# Nanobody variants against a NIPSNAP domain-containing protein

The target is a NIPSNAP domain-containing protein from Actinomycetes.

Target sequence: MYYEIRRYRTRPGRREEWVRYMEDVVLPFQTSLGMDVTASFTDEEDEDGYVWIRRFEDEAHGKALYEAVYEHDRWKNEIGPAVHGLLLVEESVVTRVTPTPASPLR

Starting nanobody, numbered sequentially rather than by an antibody scheme: EVQLVESGGGLVQPGGSLRLSCAASGFDLIEHYISWVRQAPGKGLEWIGRIDFMGTTVYNPSLQSLVTISRDNSKNTLYLQMNSLRAEDTATYYCARIDTRRKAFDYWGQGTTVTVSS

Predicted starting complex, target first:
Amino acid sequence: MYYEIRRYRTRPGRREEWVRYMEDVVLPFQTSLGMDVTASFTDEEDEDGYVWIRRFEDEAHGKALYEAVYEHDRWKNEIGPAVHGLLLVEESVVTRVTPTPASPLR
Amino acid sequence: EVQLVESGGGLVQPGGSLRLSCAASGFDLIEHYISWVRQAPGKGLEWIGRIDFMGTTVYNPSLQSLVTISRDNSKNTLYLQMNSLRAEDTATYYCARIDTRRKAFDYWGQGTTVTVSS
């Protein structure tokens, strides 16, 4: 079991629009395919900063969910292009983490 | 251990096509940003393109009409299709994984050599 902490940077001035798209389209789509989304945040010090967290049971589960989401026709033809229109995808930072023994999130 | 192994290089005639492979082990390609880069003899590194975890590709504008990057997740393998090859495409070709925290490549393959010659 592990978590991904995903930090995104939106195109300038597009964060409010990104949050709406994320919550109206991306999150429902990913959760409908089994993605376990832990939390989502806006950055208080970077007006274009967005952070969200996903949980995976193991390597095989993570691979299967990535394939289900990112190989899906709707992602390829609609959602992915829209994401690239709102984010500076090349500036994304992904950190894979494992809970410490006393972590409240398990 | 994380490894990237390029293959498919060789001698090809001008105007020909070639598909290079990059086999990954120790990690799943779909979860990472991977680039193709090349180095011609006596030259610096030239970035060819990148594929991200969403399957979206971005190419060097000067090469985008000549190359296509694809991924086969079942084989954990990345491909570079090259068309209309010319002598200037003679180079060693590498695939490299991006560390998003450091904004740098953290793992490279040994490379595969392509020679375009009549």

All structures and binding outcomes here are computed predictions, not measurements.

## CDR1 and CDR2 against the target's helices

Q: The binder's Glu31, in CDR1, touches target Tyr66 and lies near the like-charged Glu4 and Glu59. Its Phe53, in CDR2, rests against target Arg6, Tyr66 and Tyr70. How is predicted binding affected by Glu31Ile with Phe53Glu?

A: Negatively, so the start remains the running best. Ile31 keeps the contact with target Tyr66, while Glu53 forms a salt bridge with target Arg6 but leaves Tyr70. The new charge pair may not repay the loss of an aromatic ring.

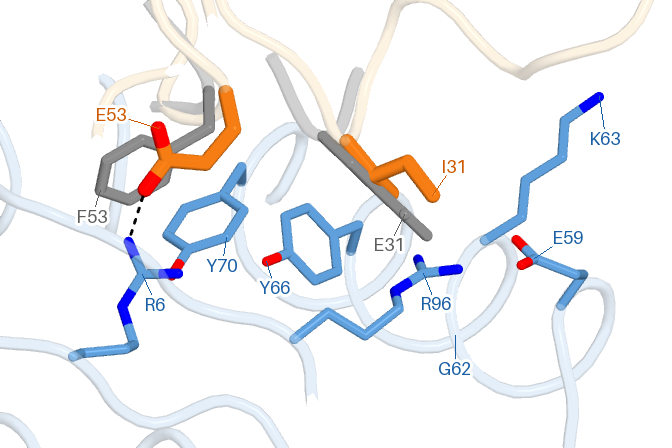
Glu31Ile and Phe53Glu near target Arg6, Tyr66 and Tyr70, with old side chains gray, new ones orange and target residues blue. In every panel, a dashed line is a polar contact in that particular model; only those that persist from model to model count as bonds in the text.

Q: Alongside the same two binder residues, Asp52 only grazes target His84 and Val89. Do Glu31Ala, Asp52Ile and Phe53Leu strengthen predicted binding?

A: No, it gets much weaker. The binder cannot be placed reliably on the target, so there are no contacts to show which replacement is responsible.

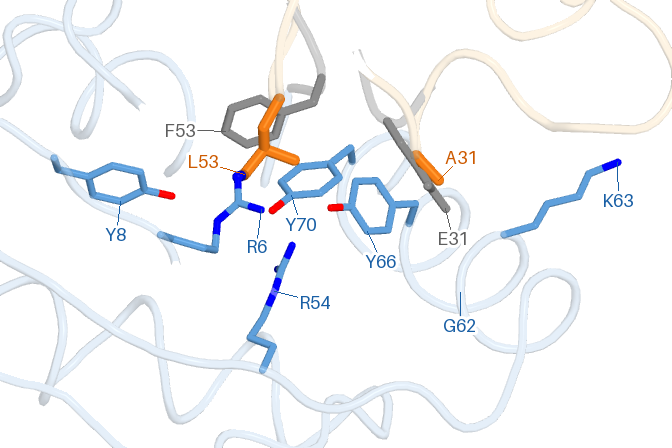
Phe53Leu and Glu31Ala near target Arg6, Tyr66 and Tyr70.

Q: The binder's Asp28, in CDR1, touches target Lys63 close to the negatively charged Glu59. Its Thr57, in CDR2, makes no lasting contact. What happens to predicted affinity with Asp28Phe and Thr57Leu?

A: It rises, and this variant becomes the running best. Phe28 lies against target Glu59 and Lys63, Leu57 stays off the target, and binder Glu31 is no longer near target Glu4. Less charge repulsion is a plausible reason, though neither replacement is tested alone.

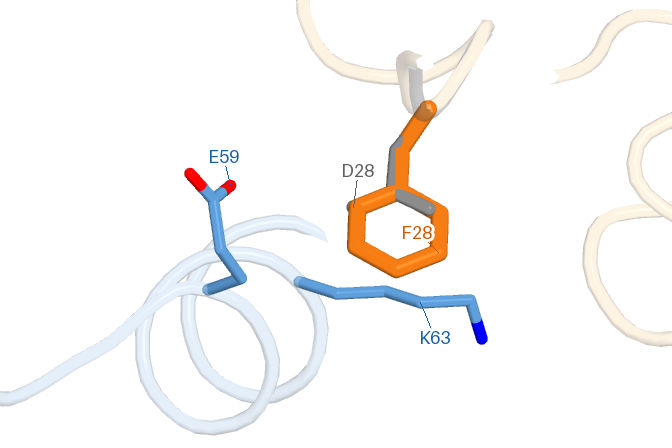
Asp28Phe beside target Glu59 and Lys63.

Q: In CDR2, the binder's Met54 nestles among target Tyr70, Trp75, Val83, His84 and Val89, and its Thr56 hydrogen-bonds to that histidine. How is modelled binding affected by Met54Ile with Thr56Gln?

A: Negatively. Ile54 keeps the same neighbours and adds a backbone hydrogen bond to target Trp75, while Gln56 touches target His84 without bonding to it. Branched isoleucine may fit this hydrophobic patch less well than flexible methionine.

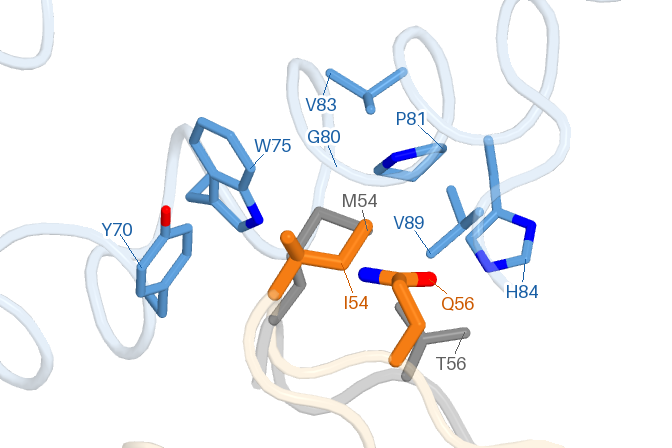
Met54Ile and Thr56Gln near target Tyr70, Trp75 and His84.

## CDR3 at the target's strand, with CDR1

Q: The binder's Ile30 leans on target Tyr66 and Glu67, and its Thr100, in CDR3, hydrogen-bonds to the backbone of target Val94. Do Ile30Thr and Thr100Arg strengthen computed binding?

A: No, it becomes far weaker, and no dependable binding arrangement emerges. Threonine offers less hydrophobic surface at position 30, and arginine may be too large to sit against the strand.

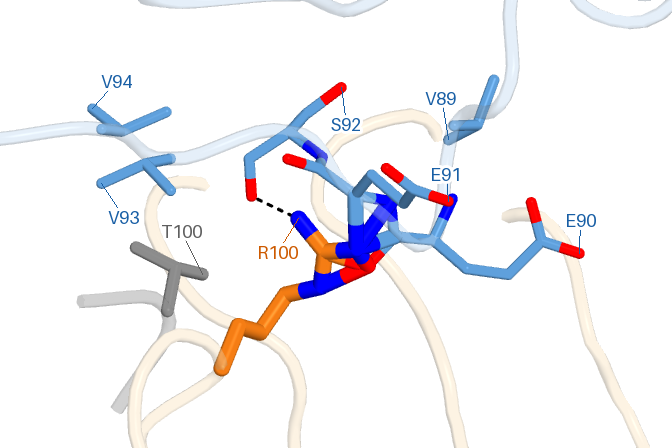
Thr100Arg beside the target stretch from Val89 to Val94.

Q: The binder's Tyr33 touches target Val89 and hydrogen-bonds to its backbone, much as binder Thr100 bonds to target Val94. What happens to expected affinity with Tyr33Val and Thr100Val?

A: It falls sharply. Val33 loses steady contact, and Val100 merely touches target Glu91. Binder Lys103 loses its hydrogen bonds to the backbone of target Glu91 and Ser92, as does binder Thr56 to target His84, although binder Asn73 gains one to target Lys63. Removing both hydroxyl groups probably loosens the network along the strand.

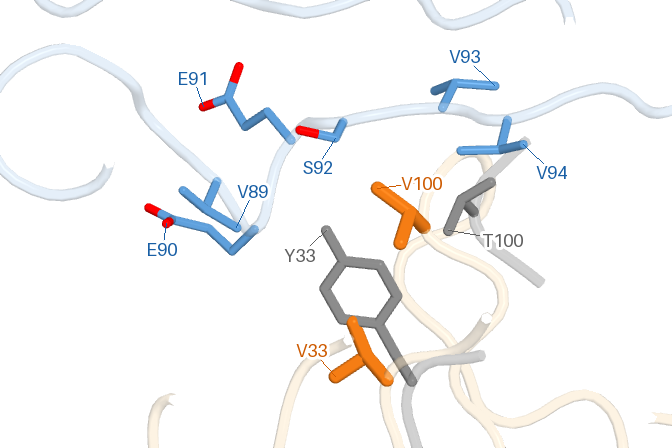
Thr100Val and Tyr33Val near target Val89, Glu91 and Val94.

## CDR2 around the target's Arg6 and aromatic patch

Q: The binder's Ile30 and Phe53 both touch target Tyr66, and Phe53 also meets target Arg6 and Tyr70. How is predicted binding affected by Ile30Thr with Phe53Arg?

A: Very negatively, with no trustworthy placement of the binder. Arginine would bring a positive charge toward target Arg6, but Ile30Thr has already appeared in a much poorer variant, so either could be at fault.

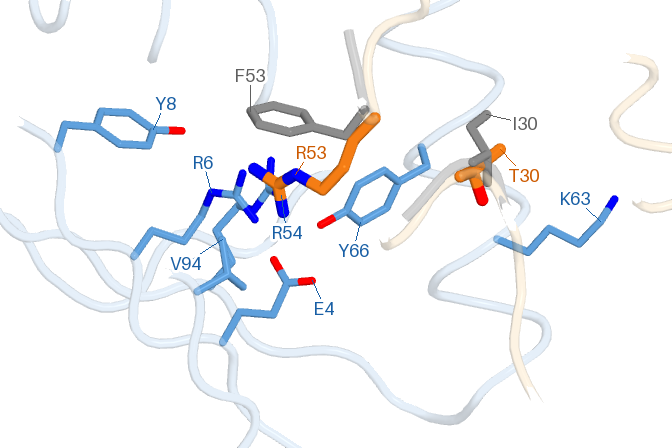
Phe53Arg and Ile30Thr laid onto the earlier design's pose, near target Arg6, Lys63 and Tyr66.

Q: The binder's Phe28 covers target Glu59 and Lys63, while its Met54 occupies the patch around target Trp75 and Val83. Do Phe28Asn and Met54Tyr strengthen modelled binding?

A: No, it gets weaker. Asn28 hydrogen-bonds to the backbone of target Glu59, and Tyr54 bonds to target Tyr8 but gives up Val83. Polar groups must shed water to make such bonds, so they may return less than the nonpolar contacts they replace.

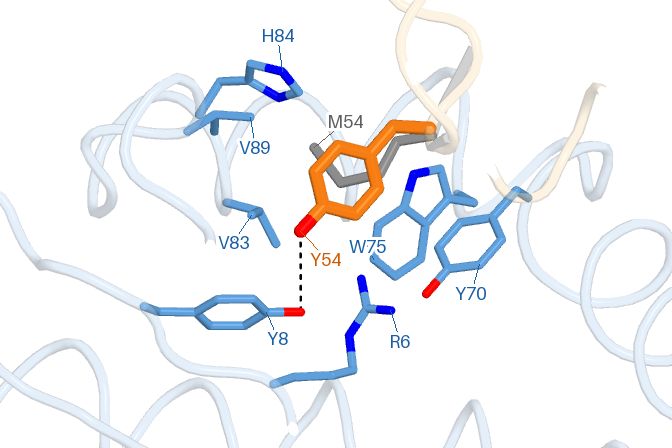
Met54Tyr among target Tyr8, Tyr70, Trp75 and Val83.

Q: The binder's Arg50, in CDR2, only brushes target Glu90, and its Phe53 still sits against target Arg6, Tyr66 and Tyr70. What happens to computed affinity with Arg50Ala and Phe53Arg?

A: It drops steeply, and the binder's position is again uncertain. Both variants carrying Arg53 fare badly, which fits repulsion from target Arg6 without proving it.

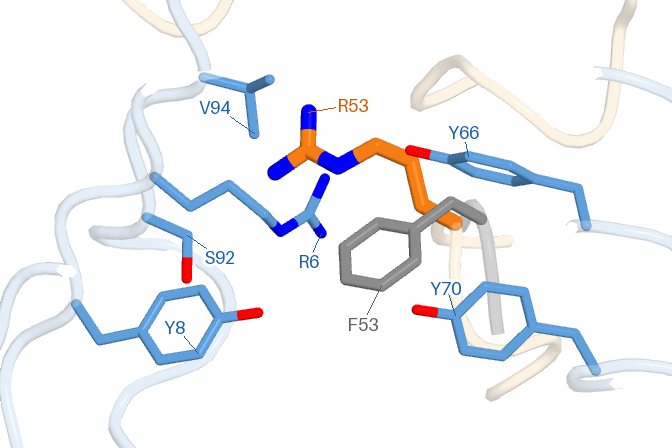
Phe53Arg near target Arg6, Tyr8, Tyr66 and Tyr70.

Q: The binder's Thr56 touches and hydrogen-bonds to target His84, while its Val58 has no stable partner on the target. How is predicted binding affected by Thr56Met with Val58Ala?

A: Positively, making this the running best. Met56 gives up the hydrogen bond and spreads across target Gly80, Pro81 and His84, while Ala58 stays out of contact. Binder Arg50 gains a salt bridge with target Glu90, binder Phe53 reaches target Val94, and binder Met54 trades target Val89 for Tyr8. The benefit may come from this wider resettling of CDR2.

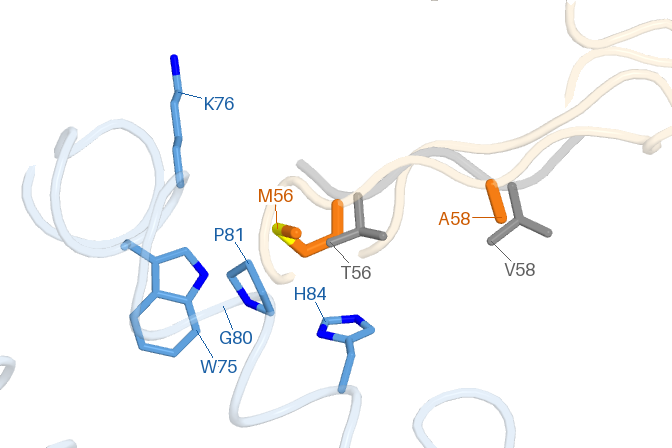
Thr56Met and Val58Ala with target Gly80, Pro81 and His84.

Q: The binder's Glu31, still by target Glu59 and Tyr66, now forms a salt bridge with target Arg96. Its Phe53 contacts target Arg6, Tyr8, Ser92 and Val94. Do Glu31Gln and Phe53Tyr strengthen expected binding?

A: No, it weakens. Gln31 hydrogen-bonds to target Tyr2, and Tyr53 bonds to target Arg6 and Tyr8 while leaving Ser92 and Val94 for Tyr66 and Tyr70. The salt bridges to target Arg96 and Glu90 disappear, which may outweigh the new bonds.

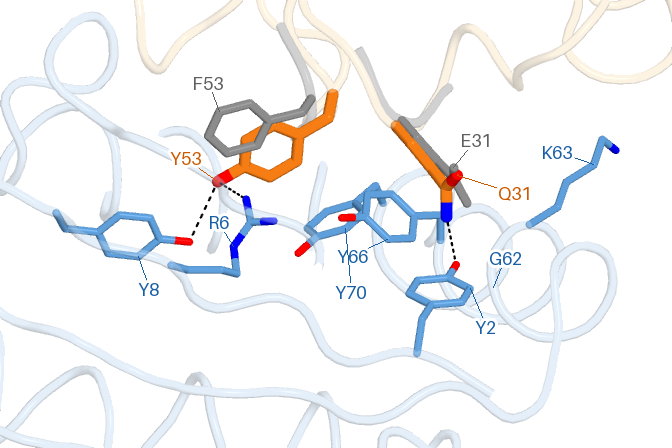
Phe53Tyr and Glu31Gln near target Tyr2, Arg6, Tyr8 and Tyr66.

## CDR1 beside the target's Glu59

Q: The binder's Phe28 lies on target Glu59 and Lys63, its Glu31 pairs with target Arg96, and its Thr100 touches target Val93 while bonding to Val94. What happens to modelled affinity with Phe28His, Glu31Asp and Thr100Ile?

A: It falls a long way, leaving no reliable complex to inspect. Isoleucine lacks threonine's hydroxyl, histidine is more polar than phenylalanine, and aspartate keeps the negative charge on a shorter arm. Any of these could contribute.

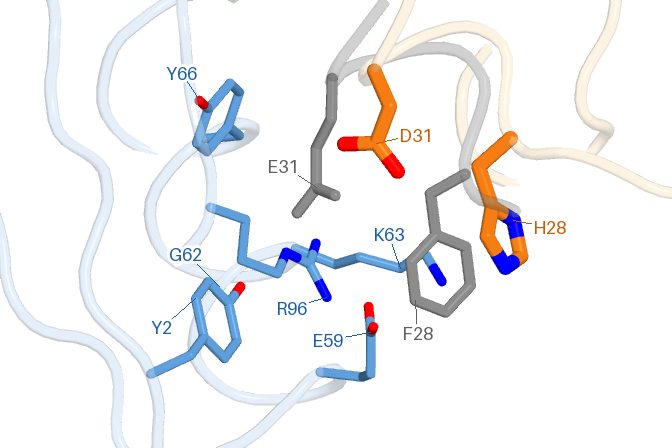
Glu31Asp and Phe28His near target Glu59, Lys63 and Arg96.

Q: The binder's Phe28 touches target Glu59 and Lys63, and its Glu31 sits among target Glu59, Tyr66 and Arg96. How is computed binding affected by Phe28Asp with Glu31Met?

A: It isn't, really, and the running best stays. Asp28 puts a negative charge back beside target Glu59. Met31 removes one, giving up the salt bridge and lying along target Gly62, Lys63 and Tyr66. A loss at one position may cancel a gain at the other.

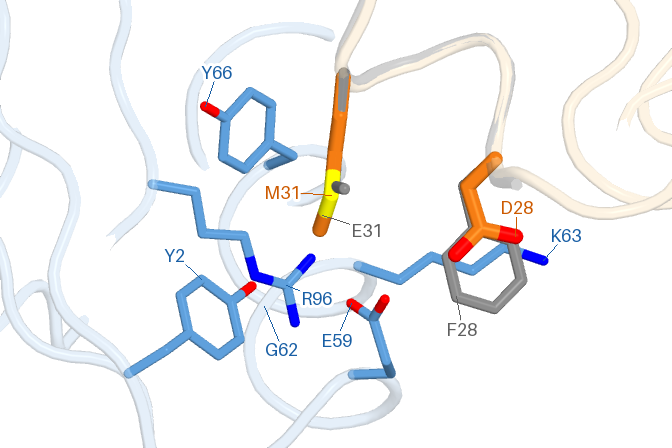
Glu31Met and Phe28Asp near target Glu59, Gly62, Lys63 and Tyr66.

Q: The binder's Glu31 remains near target Glu59, its Tyr33 now touches target Glu90, and its Met56 spans target Gly80, Pro81 and His84. Do Glu31Phe, Tyr33Met and Met56Gly strengthen predicted binding?

A: Yes, and the variant becomes the running best. Phe31 covers target Glu59, Gly62, Lys63 and Tyr66, and Met33 meets target Val89. Gly56 hardly reaches target His84, binder Met54 leaves that histidine, and binder Lys103 loses a bond to the backbone of target Glu90. Since Gly62 has no side chain, the target's helix may offer room for a flat, uncharged ring, though the three replacements cannot be judged separately.

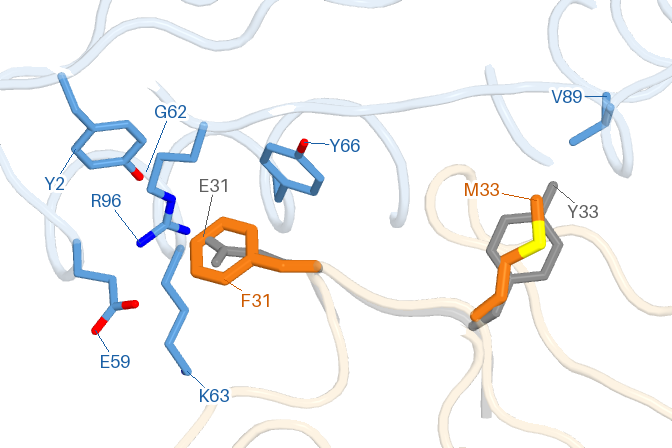
Glu31Phe and Tyr33Met with target Glu59, Gly62, Tyr66 and Val89.

## The hydrophobic contacts of CDR1 and CDR2

Q: The binder's Ile30 rests on target Tyr66 and Glu67, and its Phe53 on target Arg6, Ser92 and Val94. What happens to expected affinity with Ile30Leu and Phe53Trp?

A: It holds steady, and neither replacement is kept. Leu30 adds target Lys63, and Trp53 adds target Tyr8, Tyr66, Tyr70 and Val89. However, binder Met54 loses its contact with target Tyr8 and its bond to Trp75, and the binder's framework Arg71 loses its salt bridge with target Glu71. The gains seem to be offset by these losses.

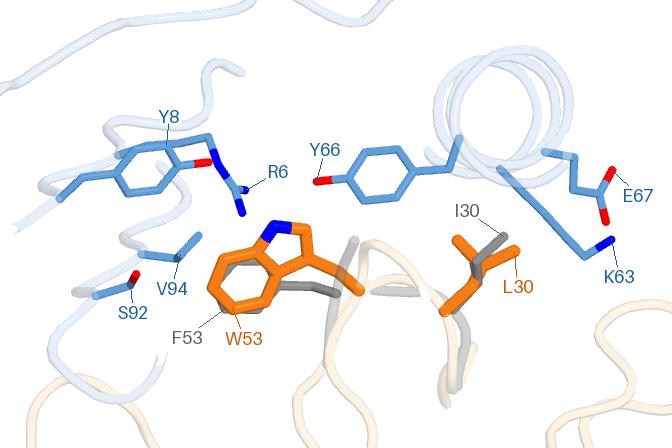
Phe53Trp and Ile30Leu near target Arg6, Tyr8, Tyr66 and Glu67.

Q: The binder's Phe31 lies along the target helix from Glu59 to Tyr66, and its Met54 touches target Tyr8, Tyr70, Trp75 and Val83. How is modelled binding affected by Phe31Ile with Met54Asn?

A: Negatively. Ile31 reaches only target Tyr66, Asn54 loses target Tyr8 and Val83, and binder Asp52 loses a hydrogen bond to target His84. Both new side chains probably fill their sites less completely.

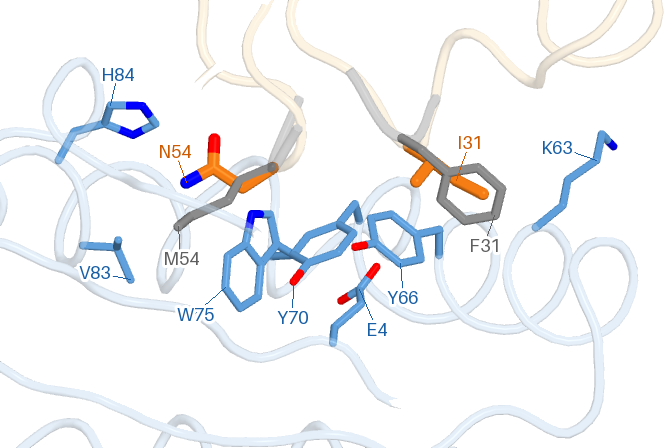
Met54Asn and Phe31Ile near target Tyr66, Tyr70, Trp75 and Val83.

Q: The binder's Met33 touches target Val89, its Met54 reaches across the patch to target Tyr8, and its Thr100 bonds to target Val94. Do Met33Ile, Met54Ile and Thr100Ile strengthen computed binding?

A: No, it gets weaker. Ile33 has no lasting contact, Ile54 exchanges target Tyr8 for His84 and Val89, and Ile100 touches target Ser92 without the bond to Val94. Binder Arg101 also leaves target Val93. A looser hold on the strand is one likely cause.

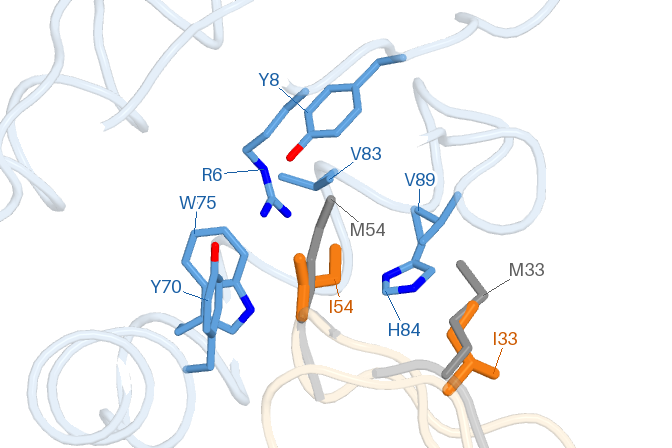
Met54Ile and Met33Ile with target Tyr8, Trp75, His84 and Val89.

Q: The binder's Phe31 covers target Glu59, Gly62, Lys63 and Tyr66, and its Phe53 meets target Arg6, Ser92 and Val94. What happens to predicted affinity with Phe31Tyr and Phe53His?

A: It falls. Tyr31 keeps its neighbours and adds hydrogen bonds to target Glu59 and the Lys63 backbone. His53 trades its nonpolar contacts for a bond to target Ser92, binder Thr100 switches its bond from target Val94 to Ser92, and binder Met54 no longer lies against target Trp75. The contacts point toward the smaller, polar histidine, though it is not tested alone.

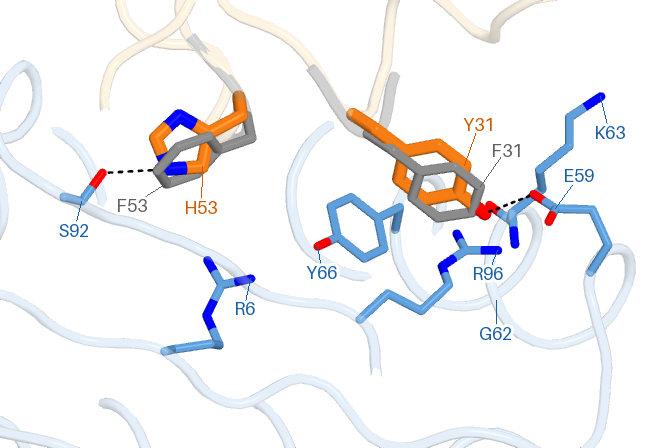
Phe31Tyr and Phe53His near target Arg6, Glu59, Lys63 and Ser92.

## The whole interface

The overall best design carries Asp28Phe, Glu31Phe, Tyr33Met, Thr56Gly, Thr57Leu and Val58Ala, and is predicted to bind far better than the start.

Its sequence: EVQLVESGGGLVQPGGSLRLSCAASGFFLIFHMISWVRQAPGKGLEWIGRIDFMGGLAYNPSLQSLVTISRDNSKNTLYLQMNSLRAEDTATYYCARIDTRRKAFDYWGQGTTVTVSS

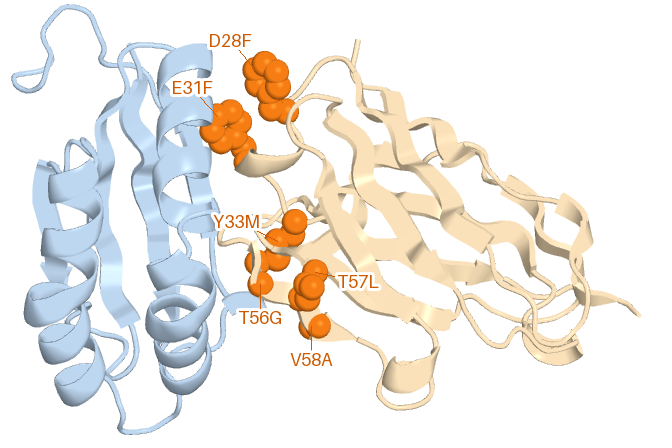
The final complex, with the target pale blue, the binder pale orange and side chains that differ from the start as orange spheres.

Because replacements always come in groups, preferences at single positions are inferences. Against the target helix from Glu59 to Glu67, the predictions favor a hydrophobic CDR1, with phenylalanine at binder positions 28 and 31 and isoleucine, or perhaps leucine, at 30. Methionine at binder position 33 reaches target Val89, whereas valine and isoleucine lose contact.

In CDR2, they favor phenylalanine, or perhaps tryptophan, at 53 beside target Arg6, and methionine at 54 among target Tyr8, Tyr70, Trp75 and Val83. Binder position 56 can do without a side chain, and 57 and 58 make no steady contact. In CDR3, they favor keeping Thr100 and Lys103 hydrogen-bonded to the target's backbone. The best design also has salt bridges from binder Arg50 and Arg71 to target Glu90 and Glu71, respectively.

The predictions argue against acidic side chains near target Glu59, charged or more polar ones at binder position 53, and giving up the binder's Met54 or Thr100. They also disfavor adding hydrogen bonds at the cost of well-fitted hydrophobic contacts.